Residue swaps in a minibinder against a cupin barrel protein

The target is the Cupin 2 conserved barrel domain-containing protein from Candidatus Zambryskibacteria.

Target sequence: MPKEGKMPKPRPVRHVLAETVDQFLHAPLKQGSRVVEESKRLYEDGFPVRFIQNYNVTYRLAEVHIHEDDIFLCMDGSVHFILGGQLVNPWTKDGLTFLADSINGGEEVVLNKGDWLHIPAGQAHQHLTPRLCHLMVVKVAPPEGQVRLDYLKGIKPKEGSVK

Starting minibinder sequence: DEIIIDVDIELNENGRIKELDFDIETSDNDILEKLMKKKDEIAEYLKEFYQKDDPDVTEVRVYLYNPNIEPV

Here is the predicted structure of the unmutated complex.
């Protein structure tokens, strides 16, 4: 491996006050699922936590990530997960996250305020929020690298937007 | 309420249309769920529609999104 003669600088320490996080939980409600707008600056500046509002999400695509684990914390409200099983008719834009209309099999889990969930790379998940929740999500590298799932083998990224 | 449709076209070796991918976006989840129930029917209709003028078409696929529901 080539070396360029410089070492990268350490990434800066980031300190986020509880009062700031509380403001994210009081962001205006919008139907859907998205990173709380007021928190986007933190993530874009390298704070590795996503603060997500889910409001009236009665349907969403199921997902599996082969390159990263998800760590969720339910910060308030509740959220219903279907975990495991296999994606039905999966597709992908980037070869790393696969999306589908549904999961075949799997187990239902409800997260309430204060509950944690670790979804290892390769585990399918679909989460719905009939009312409201706020989630914290951290993405971590899986300990043994990118996983291989036989049922996803051969699925090529579809042409078009990465969005 | 807005519905946005993007189409990606793959051509064959002769430069004629071979495959089409339709990306259909709507922020209305009720509309999205209704469209999702008919996704295969819509894809087959579009395939037959395009085959009238483009006989080399072999596949039409439909993908449905709500831009207000971001993957995590």
């Amino acid at each position: 491996m080539p070396k360029e003669g410089k070492m990268p600088k350490p990434r800066p320490v980031r300190h986020v006050l509880a009062e700031t996080v509380d403001q994210f939980l009081h962001a205006p409600l919008k139907q859907g699922s998205r990173v709380v707008e007021e928190s986007k600056r933190l993530y874009e500046d390298g704070f590795p936590v996503r603060f997500i509002q889910n409001y009236n999400v009665t349907y969403r695509l199921a997902e599996v990530h082969i390159h990263e684990d998800d760590i969720f914390l339910c910060m308030d409200g509740s959220v219903h997960f279907i975990l495991g099983g296999q994606l039905v008719n999966p597709w992908t834009k980037d070869g790393l996250t696969f999306l589908a209309d549904s999961i075949n099999g799997g187990e239902e889990v409800v997260l309430n305020k204060g509950d944690w969930l670790h979804i290892p790379a390769g585990q399918a998940h679909q989460h719905l929020t009939p009312r409201l929740c706020h989630l914290m999500v951290v993405k971590v590298a899986p300990p043994e690298g990118q996983v291989r799932l036989d049922y996803l083998k051969g699925i090529k990224p579809k042409e078009g937007s990465v969005k | 309420d807005e519905i946005i449709i993007d189409v990606d076209i793959e051509l064959n070796e002769n430069g004629r249309i071979k495959e089409l991918d339709f990306d259909i976006e709507t922020s209305d989840n009720d509309i999205l769920e209704k469209l999702m129930k008919k996704k295969d029917e819509i894809a087959e209709y579009l395939k037959e529609f395009y085959q009238k003028d483009d006989p080399d078409v072999t596949e039409v696929r439909v993908y449905l999104y709500n831009p207000n529901i971001e993957p995590v």

All structures and outcomes described here are computational predictions, and none has been tested by experiment.

The mutant Tyr63Trp+Asn68Glu is about level with the starting design in predicted affinity. Originally, Tyr63 in the binder's third strand rests against target Trp91 and Lys158, while loop residue Asn68 forms hydrogen bonds through its backbone to target Ser33 and Arg34. The mutant cannot be placed reliably on the target, so its contacts are unknown.

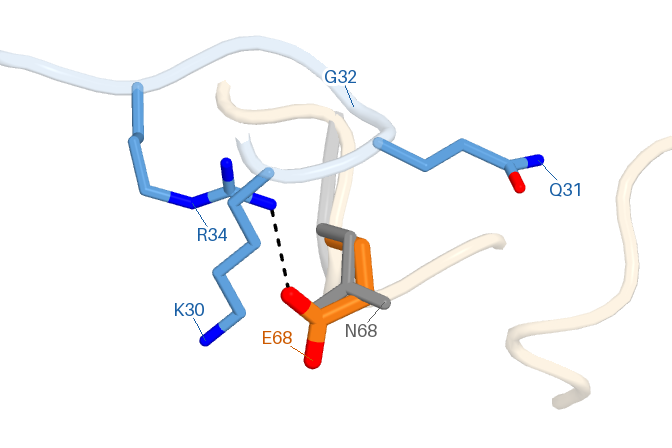
The Asn68Glu swap beside target Lys30, Gln31, Gly32 and Arg34, with the old side chain gray, the new one orange and target residues blue. Here and below, any dashes link polar atoms that lie close in one sampled model; the text counts only contacts that most of the models share.

Ile9Met+Leu64Phe leaves the modelled interaction essentially unchanged. Ile9, in the binder's first strand, has no lasting contact with the target, and Leu64, in the third, only grazes target Leu61. How the mutant sits on the target is too uncertain to interpret.

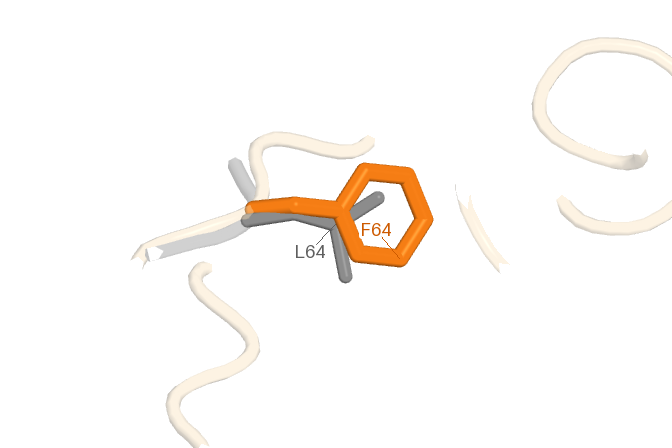
The Leu64Phe swap, with no target residue near enough to draw.

Leu32Pro is a poorer predicted binder than the starting design. Leu32, in the binder's first helix, lies against target Tyr59. Proline lacks a backbone amide hydrogen and may distort the helix while removing that hydrophobic contact, although the mutant's placement is too doubtful to confirm this.

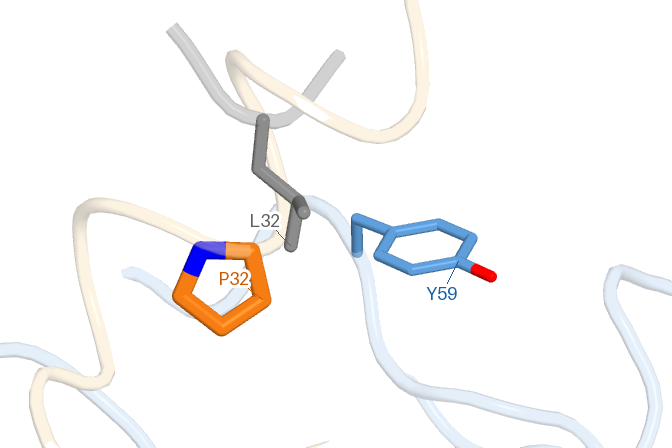
The Leu32Pro swap beside target Tyr59.

With Glu70Met, predicted affinity stays about the same. Methionine in this binder loop gives up the packing against target Arg34 but retains the backbone hydrogen bonds to target Ser33 and Arg60. The main chain may therefore matter more here than the side chain.

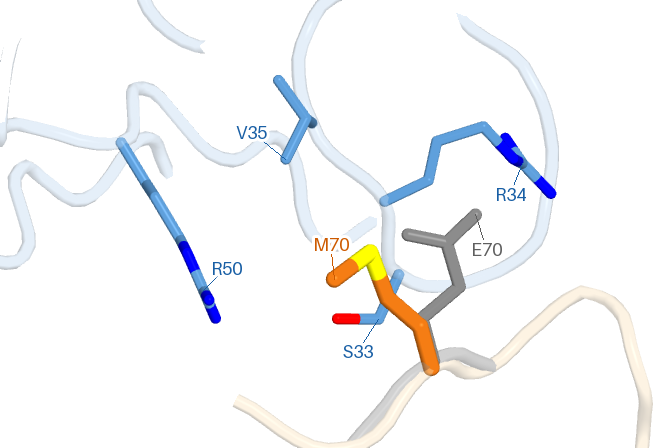
The Glu70Met swap with target Ser33, Arg34, Val35 and Arg50.

Tyr63Ile is comparable to the starting design by the score. The swap removes the aromatic ring that meets target Trp91 and Lys158, but the resulting complex is too uncertain to show whether isoleucine takes over those contacts.

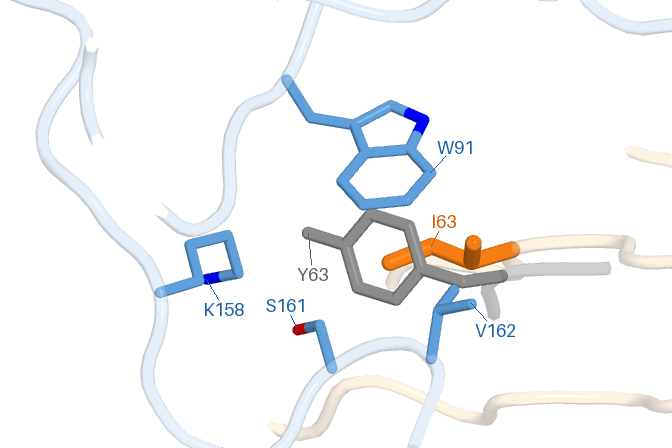
The Tyr63Ile swap with target Trp91, Lys158, Ser161 and Val162.

Ser27Asp has little effect on predicted affinity. At this binder loop position, serine and aspartate alike merely brush target Gln31. Elsewhere, binder Asp23 picks up a contact with target Val162, without evident benefit. The starting design remains the best design so far.

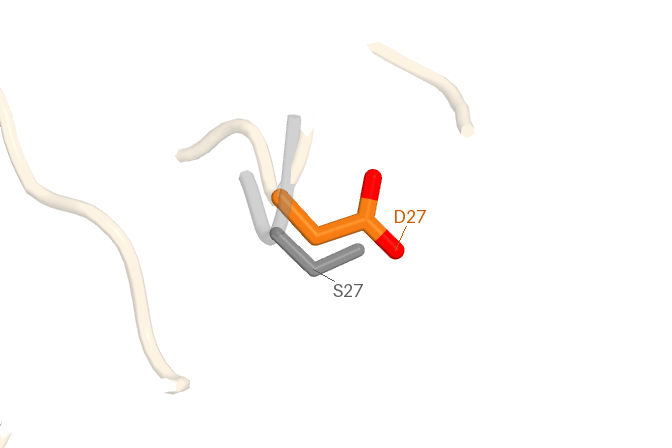
The Ser27Asp swap, with no target residue within drawing distance.

With Pro71Tyr, predicted affinity increases greatly, and this mutant becomes the best design so far. Proline, in the binder's C-terminal loop, contacts only target Leu99. Tyrosine keeps that contact, extends to target Arg60 and Leu61, and hydrogen-bonds to the Leu61 backbone. A broad ring with a polar tip plausibly suits this mix of aliphatic surface and accessible main chain. Binder Asn29 also gains packing against target Tyr59, and binder Glu70 a hydrogen bond to the backbone of target Val35. These gains apparently outweigh losses at binder Val72, which gives up its hydrogen bond to target Glu63 and its contacts with target Phe72 and Val137.

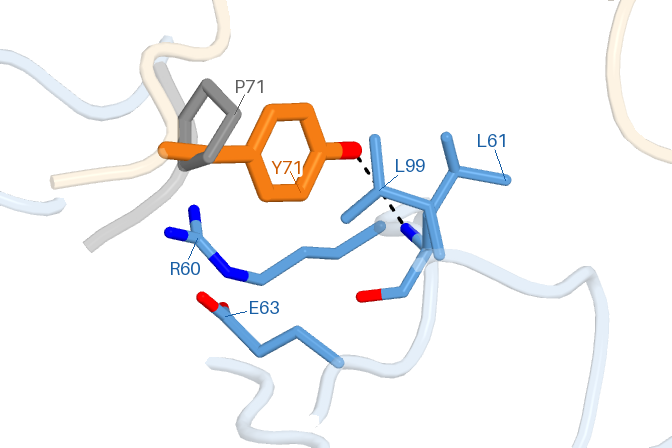
The Pro71Tyr swap with target Arg60, Leu61, Glu63 and Leu99.

Leu32Ile+Tyr63Arg, made on the Tyr71 design, is inferior by the score. Ile32 still meets target Tyr59 and Arg63 still meets target Trp91, but position 63 no longer touches target Lys158. That lysine trades its salt bridge with binder Asp23 for bridges with binder Glu10 and Glu19, and approaches the like-charged binder Arg61. Binder Asn29 also loses its packing against target Tyr59. Extra positive charge near the lysine may be unfavorable, though neither swap can be blamed alone.

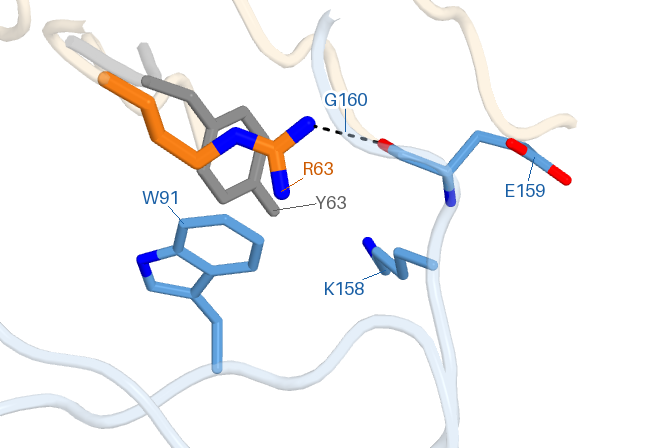
The Tyr63Arg swap with target Trp91, Lys158, Glu159 and Gly160.

Tyr63Phe+Tyr65Glu is a better predicted binder, and both swaps join Tyr71 in the best design so far. Phe63 preserves the contacts with target Trp91 and Lys158, suggesting that the hydroxyl is dispensable. On the same strand, Tyr65 leans on target Trp91, whereas Glu65 hardly reaches it. Target Lys156 now forms a salt bridge with binder Glu19 and lies against binder Arg61 despite their like charges. The contacts do not reveal which swap is responsible.

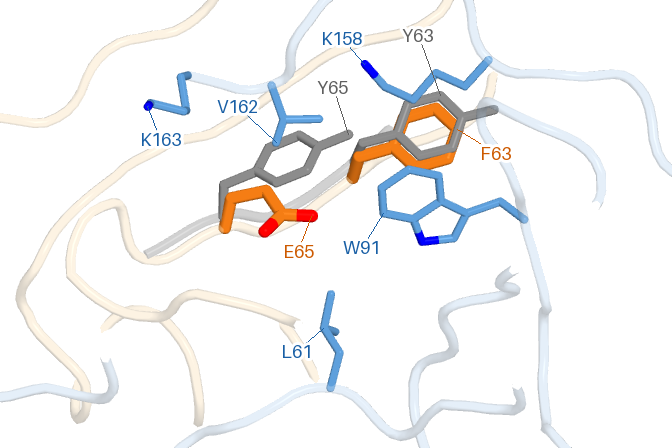
The Tyr65Glu and Tyr63Phe swaps with target Leu61, Trp91, Lys158, Val162 and Lys163.

With Leu64Gln, the modelled interaction gets weaker. In the best design so far, the Leu64 backbone hydrogen-bonds to target Tyr59. Glutamine instead bonds to that tyrosine through its side chain and packs against it. A flexible polar side chain may be a poor substitute for the main-chain bond, or may support the binder's fold less well.

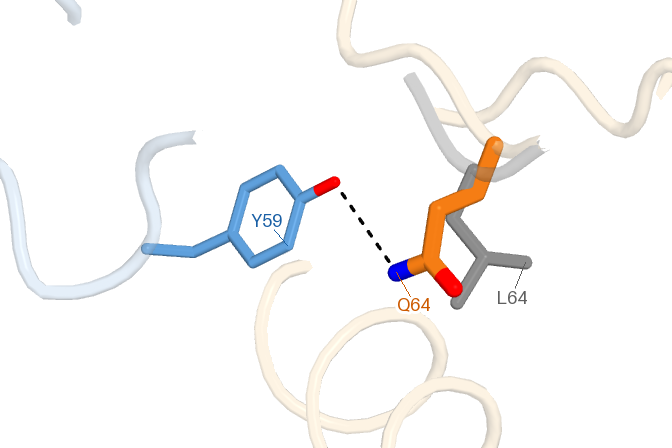
The Leu64Gln swap beside target Tyr59.

For Asn68Arg+Tyr71Glu, predicted affinity decreases sharply. Arg68 maintains the backbone hydrogen bonds to target Ser33 and Arg34, but Glu71 touches only target Leu99, forfeiting the tyrosine's contacts with Arg60 and Leu61. Binder Leu64 loses its bond to target Tyr59, binder Ile69 leaves target Gly32, and binder Asn29 exchanges packing against Tyr59 for a bond to its backbone. Loss of the ring at position 71 is the likelier cause, although the swaps are not tested separately.

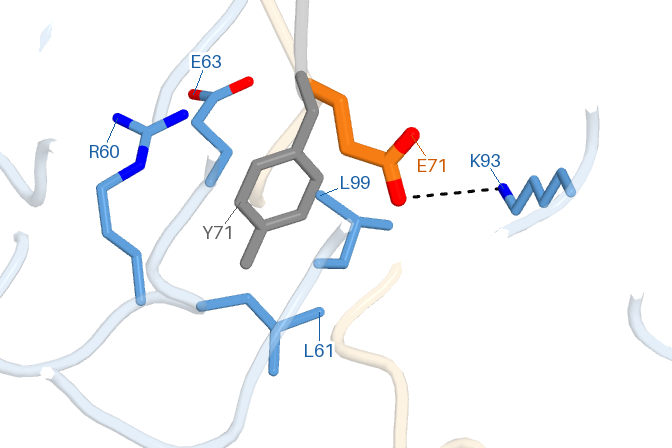
The Tyr71Glu swap with target Arg60, Leu61, Glu63, Lys93 and Leu99.

Glu10Trp+Asn68His roughly matches the best design so far by the score and is not kept. Trp10, in the binder's first strand, reaches target Glu159, where glutamate has no steady partner, while binder Arg61 stops packing against target Lys156. His68 retains the bonds to target Ser33 and Arg34, as expected for contacts made by the backbone.

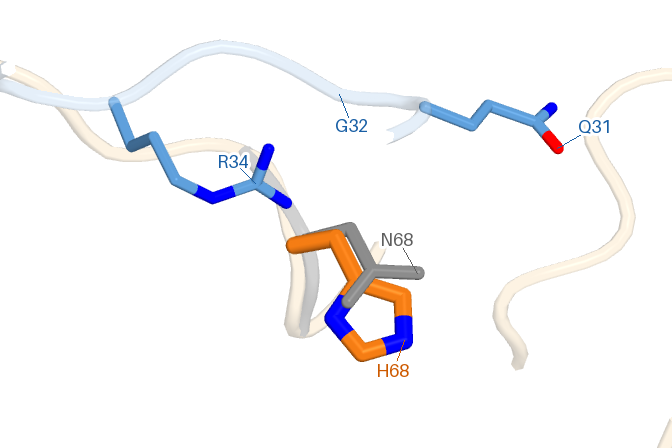
The Asn68His swap with target Gln31, Gly32 and Arg34.

With Ile69Val, the modelled interaction gets stronger, and the swap is carried forward in the best design so far. Isoleucine in this binder loop touches target Gly32, Ser33, Val57 and Arg60, whereas valine touches only Arg60. Losing contacts does not by itself explain the gain. One possibility is that the smaller hydrophobic side chain lets the loop settle with less strain.

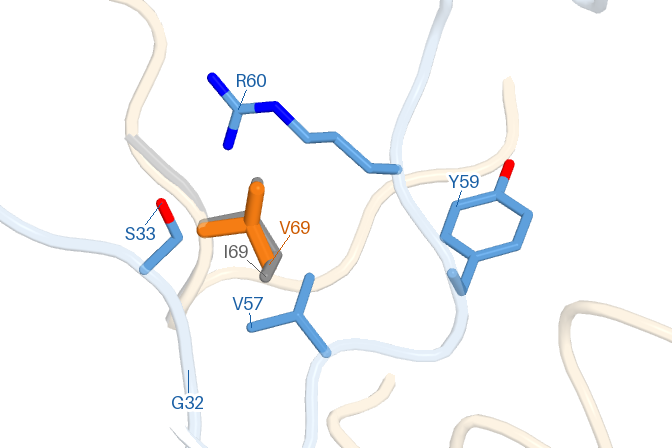
The Ile69Val swap with target Gly32, Ser33, Val57, Tyr59 and Arg60.

Glu10Phe+Val62Ile brings no appreciable change in predicted affinity. Phe10 acquires a contact with target Glu159, as tryptophan does, and position 62 in the binder's third strand has no steady target contact with either side chain. Neither swap is retained.

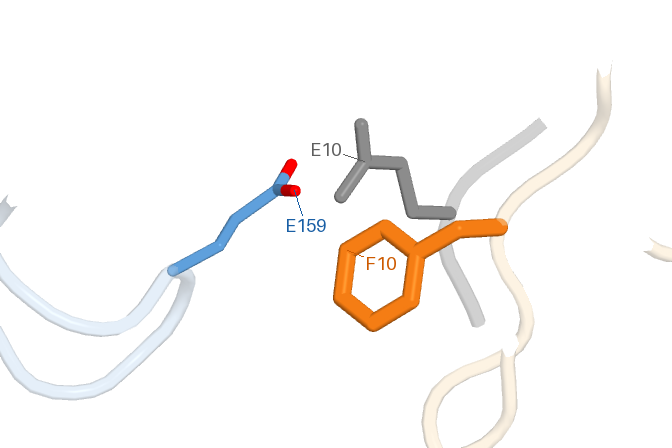
The Glu10Phe swap beside target Glu159.

Val69Glu is a far poorer predicted binder. Glutamate keeps the contact with target Arg60 and adds a salt bridge to it, along with packing against target Gly32 and a hydrogen bond to the target Ser33 backbone. Binder Glu65 and Glu70 gain salt bridges with target Lys93 and Lys40, respectively, and Glu65 settles against target Trp91. However, hydrogen bonds from binder Asn29, Glu33 and Leu64 to target Asn56, Thr58 and Tyr59, respectively, disappear. The new charge may be costly to desolvate and may shift the binder away from that stretch of the target.

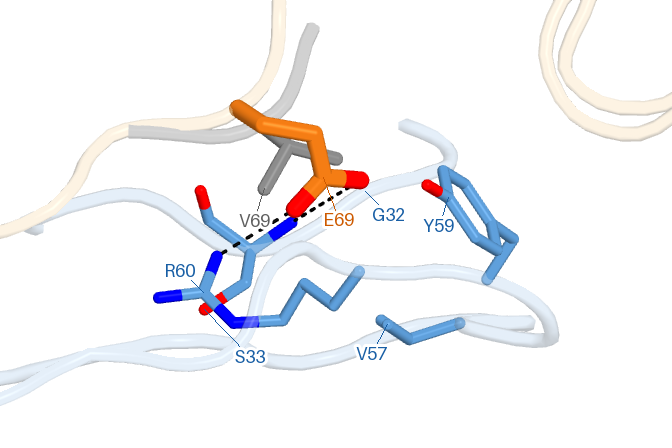
The Val69Glu swap with target Gly32, Ser33, Val57, Tyr59 and Arg60.

With Asn29Asp, the modelled interaction holds about steady, and the swap is not adopted. Asn29, in the binder's first helix, hydrogen-bonds to target Thr58 and the target Asn56 backbone, and rests on target Tyr59. Aspartate instead bonds to the backbone of Thr58 and Tyr59 and packs against both, while binder Glu33 gains packing against Thr58. The two arrangements appear roughly equivalent.

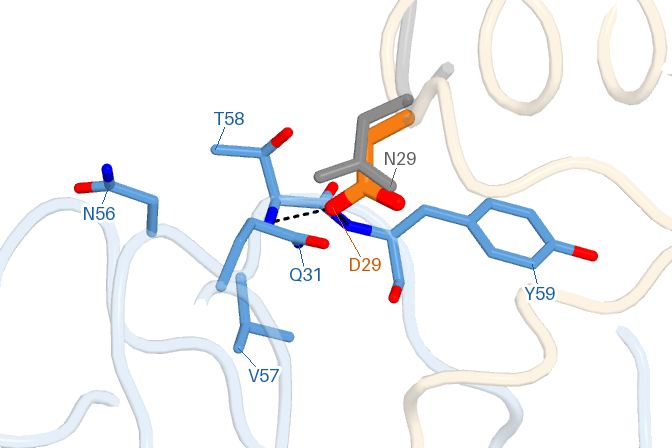
The Asn29Asp swap with target Gln31, Asn56, Val57, Thr58 and Tyr59.

Glu10Phe+Asn29Asp is on a par with the best design so far by the score. Phe10 again reaches target Glu159, Asp29 repeats its arrangement at target Thr58 and Tyr59, and binder Asp8 adds a salt bridge with target Lys158. Even together, these contacts bring no clear predicted advantage.

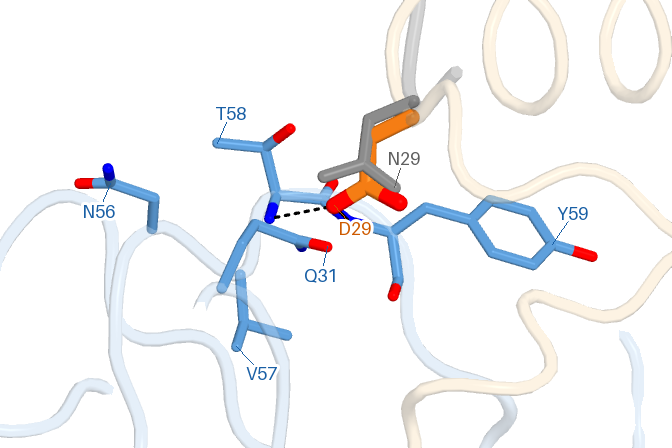
The Asn29Asp swap in the double mutant, with target Gln31, Asn56, Val57, Thr58 and Tyr59.

The best design overall is Tyr63Phe+Tyr65Glu+Ile69Val+Pro71Tyr. It is a far better predicted binder than the starting design, and its interface is modelled with confidence.

Final sequence: DEIIIDVDIELNENGRIKELDFDIETSDNDILEKLMKKKDEIAEYLKEFYQKDDPDVTEVRVFLENPNVEYV

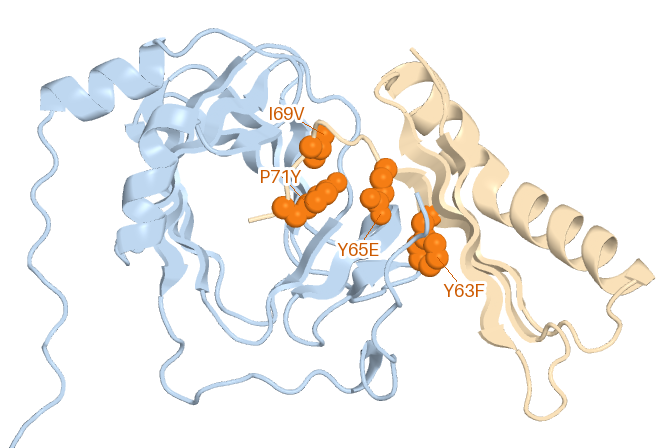
The whole final complex, with the target pale blue, the binder pale orange and side chains that differ from the start as orange spheres.

For this target, the predictions favor a binder whose C-terminal loop is held by main-chain hydrogen bonds, from positions 68, 70 and 72 to target Ser33, Arg34, Arg60 and Lys139. The clearest side-chain preference is tyrosine at binder position 71, covering target Arg60, Leu61 and Leu99 and bonding to the Leu61 backbone. At binder position 69, a small hydrophobic valine against target Arg60 is preferred to isoleucine.

Beyond that loop, the favored design surrounds target Tyr59 with binder Asn29, the hydrophobic Leu32 and Met36, and the Leu64 backbone. Binder position 29 accepts asparagine or aspartate, and binder Lys39 and Asp23 form salt bridges with target Asp101 and Lys158, respectively. Binder Phe63, favored in combination with Glu65, presents a ring to target Trp91 and Lys158.

The predictions argue against proline at binder position 32, glutamine at 64 and especially glutamate at 69. Glutamate at 71 and arginine at 63 are also suspect, though each appears only in a double mutant. Aromatic residues at position 10 offer no clear gain, and extra salt bridges seem a poor trade when they come with the loss of hydrogen bonds to target Asn56, Thr58 and Tyr59.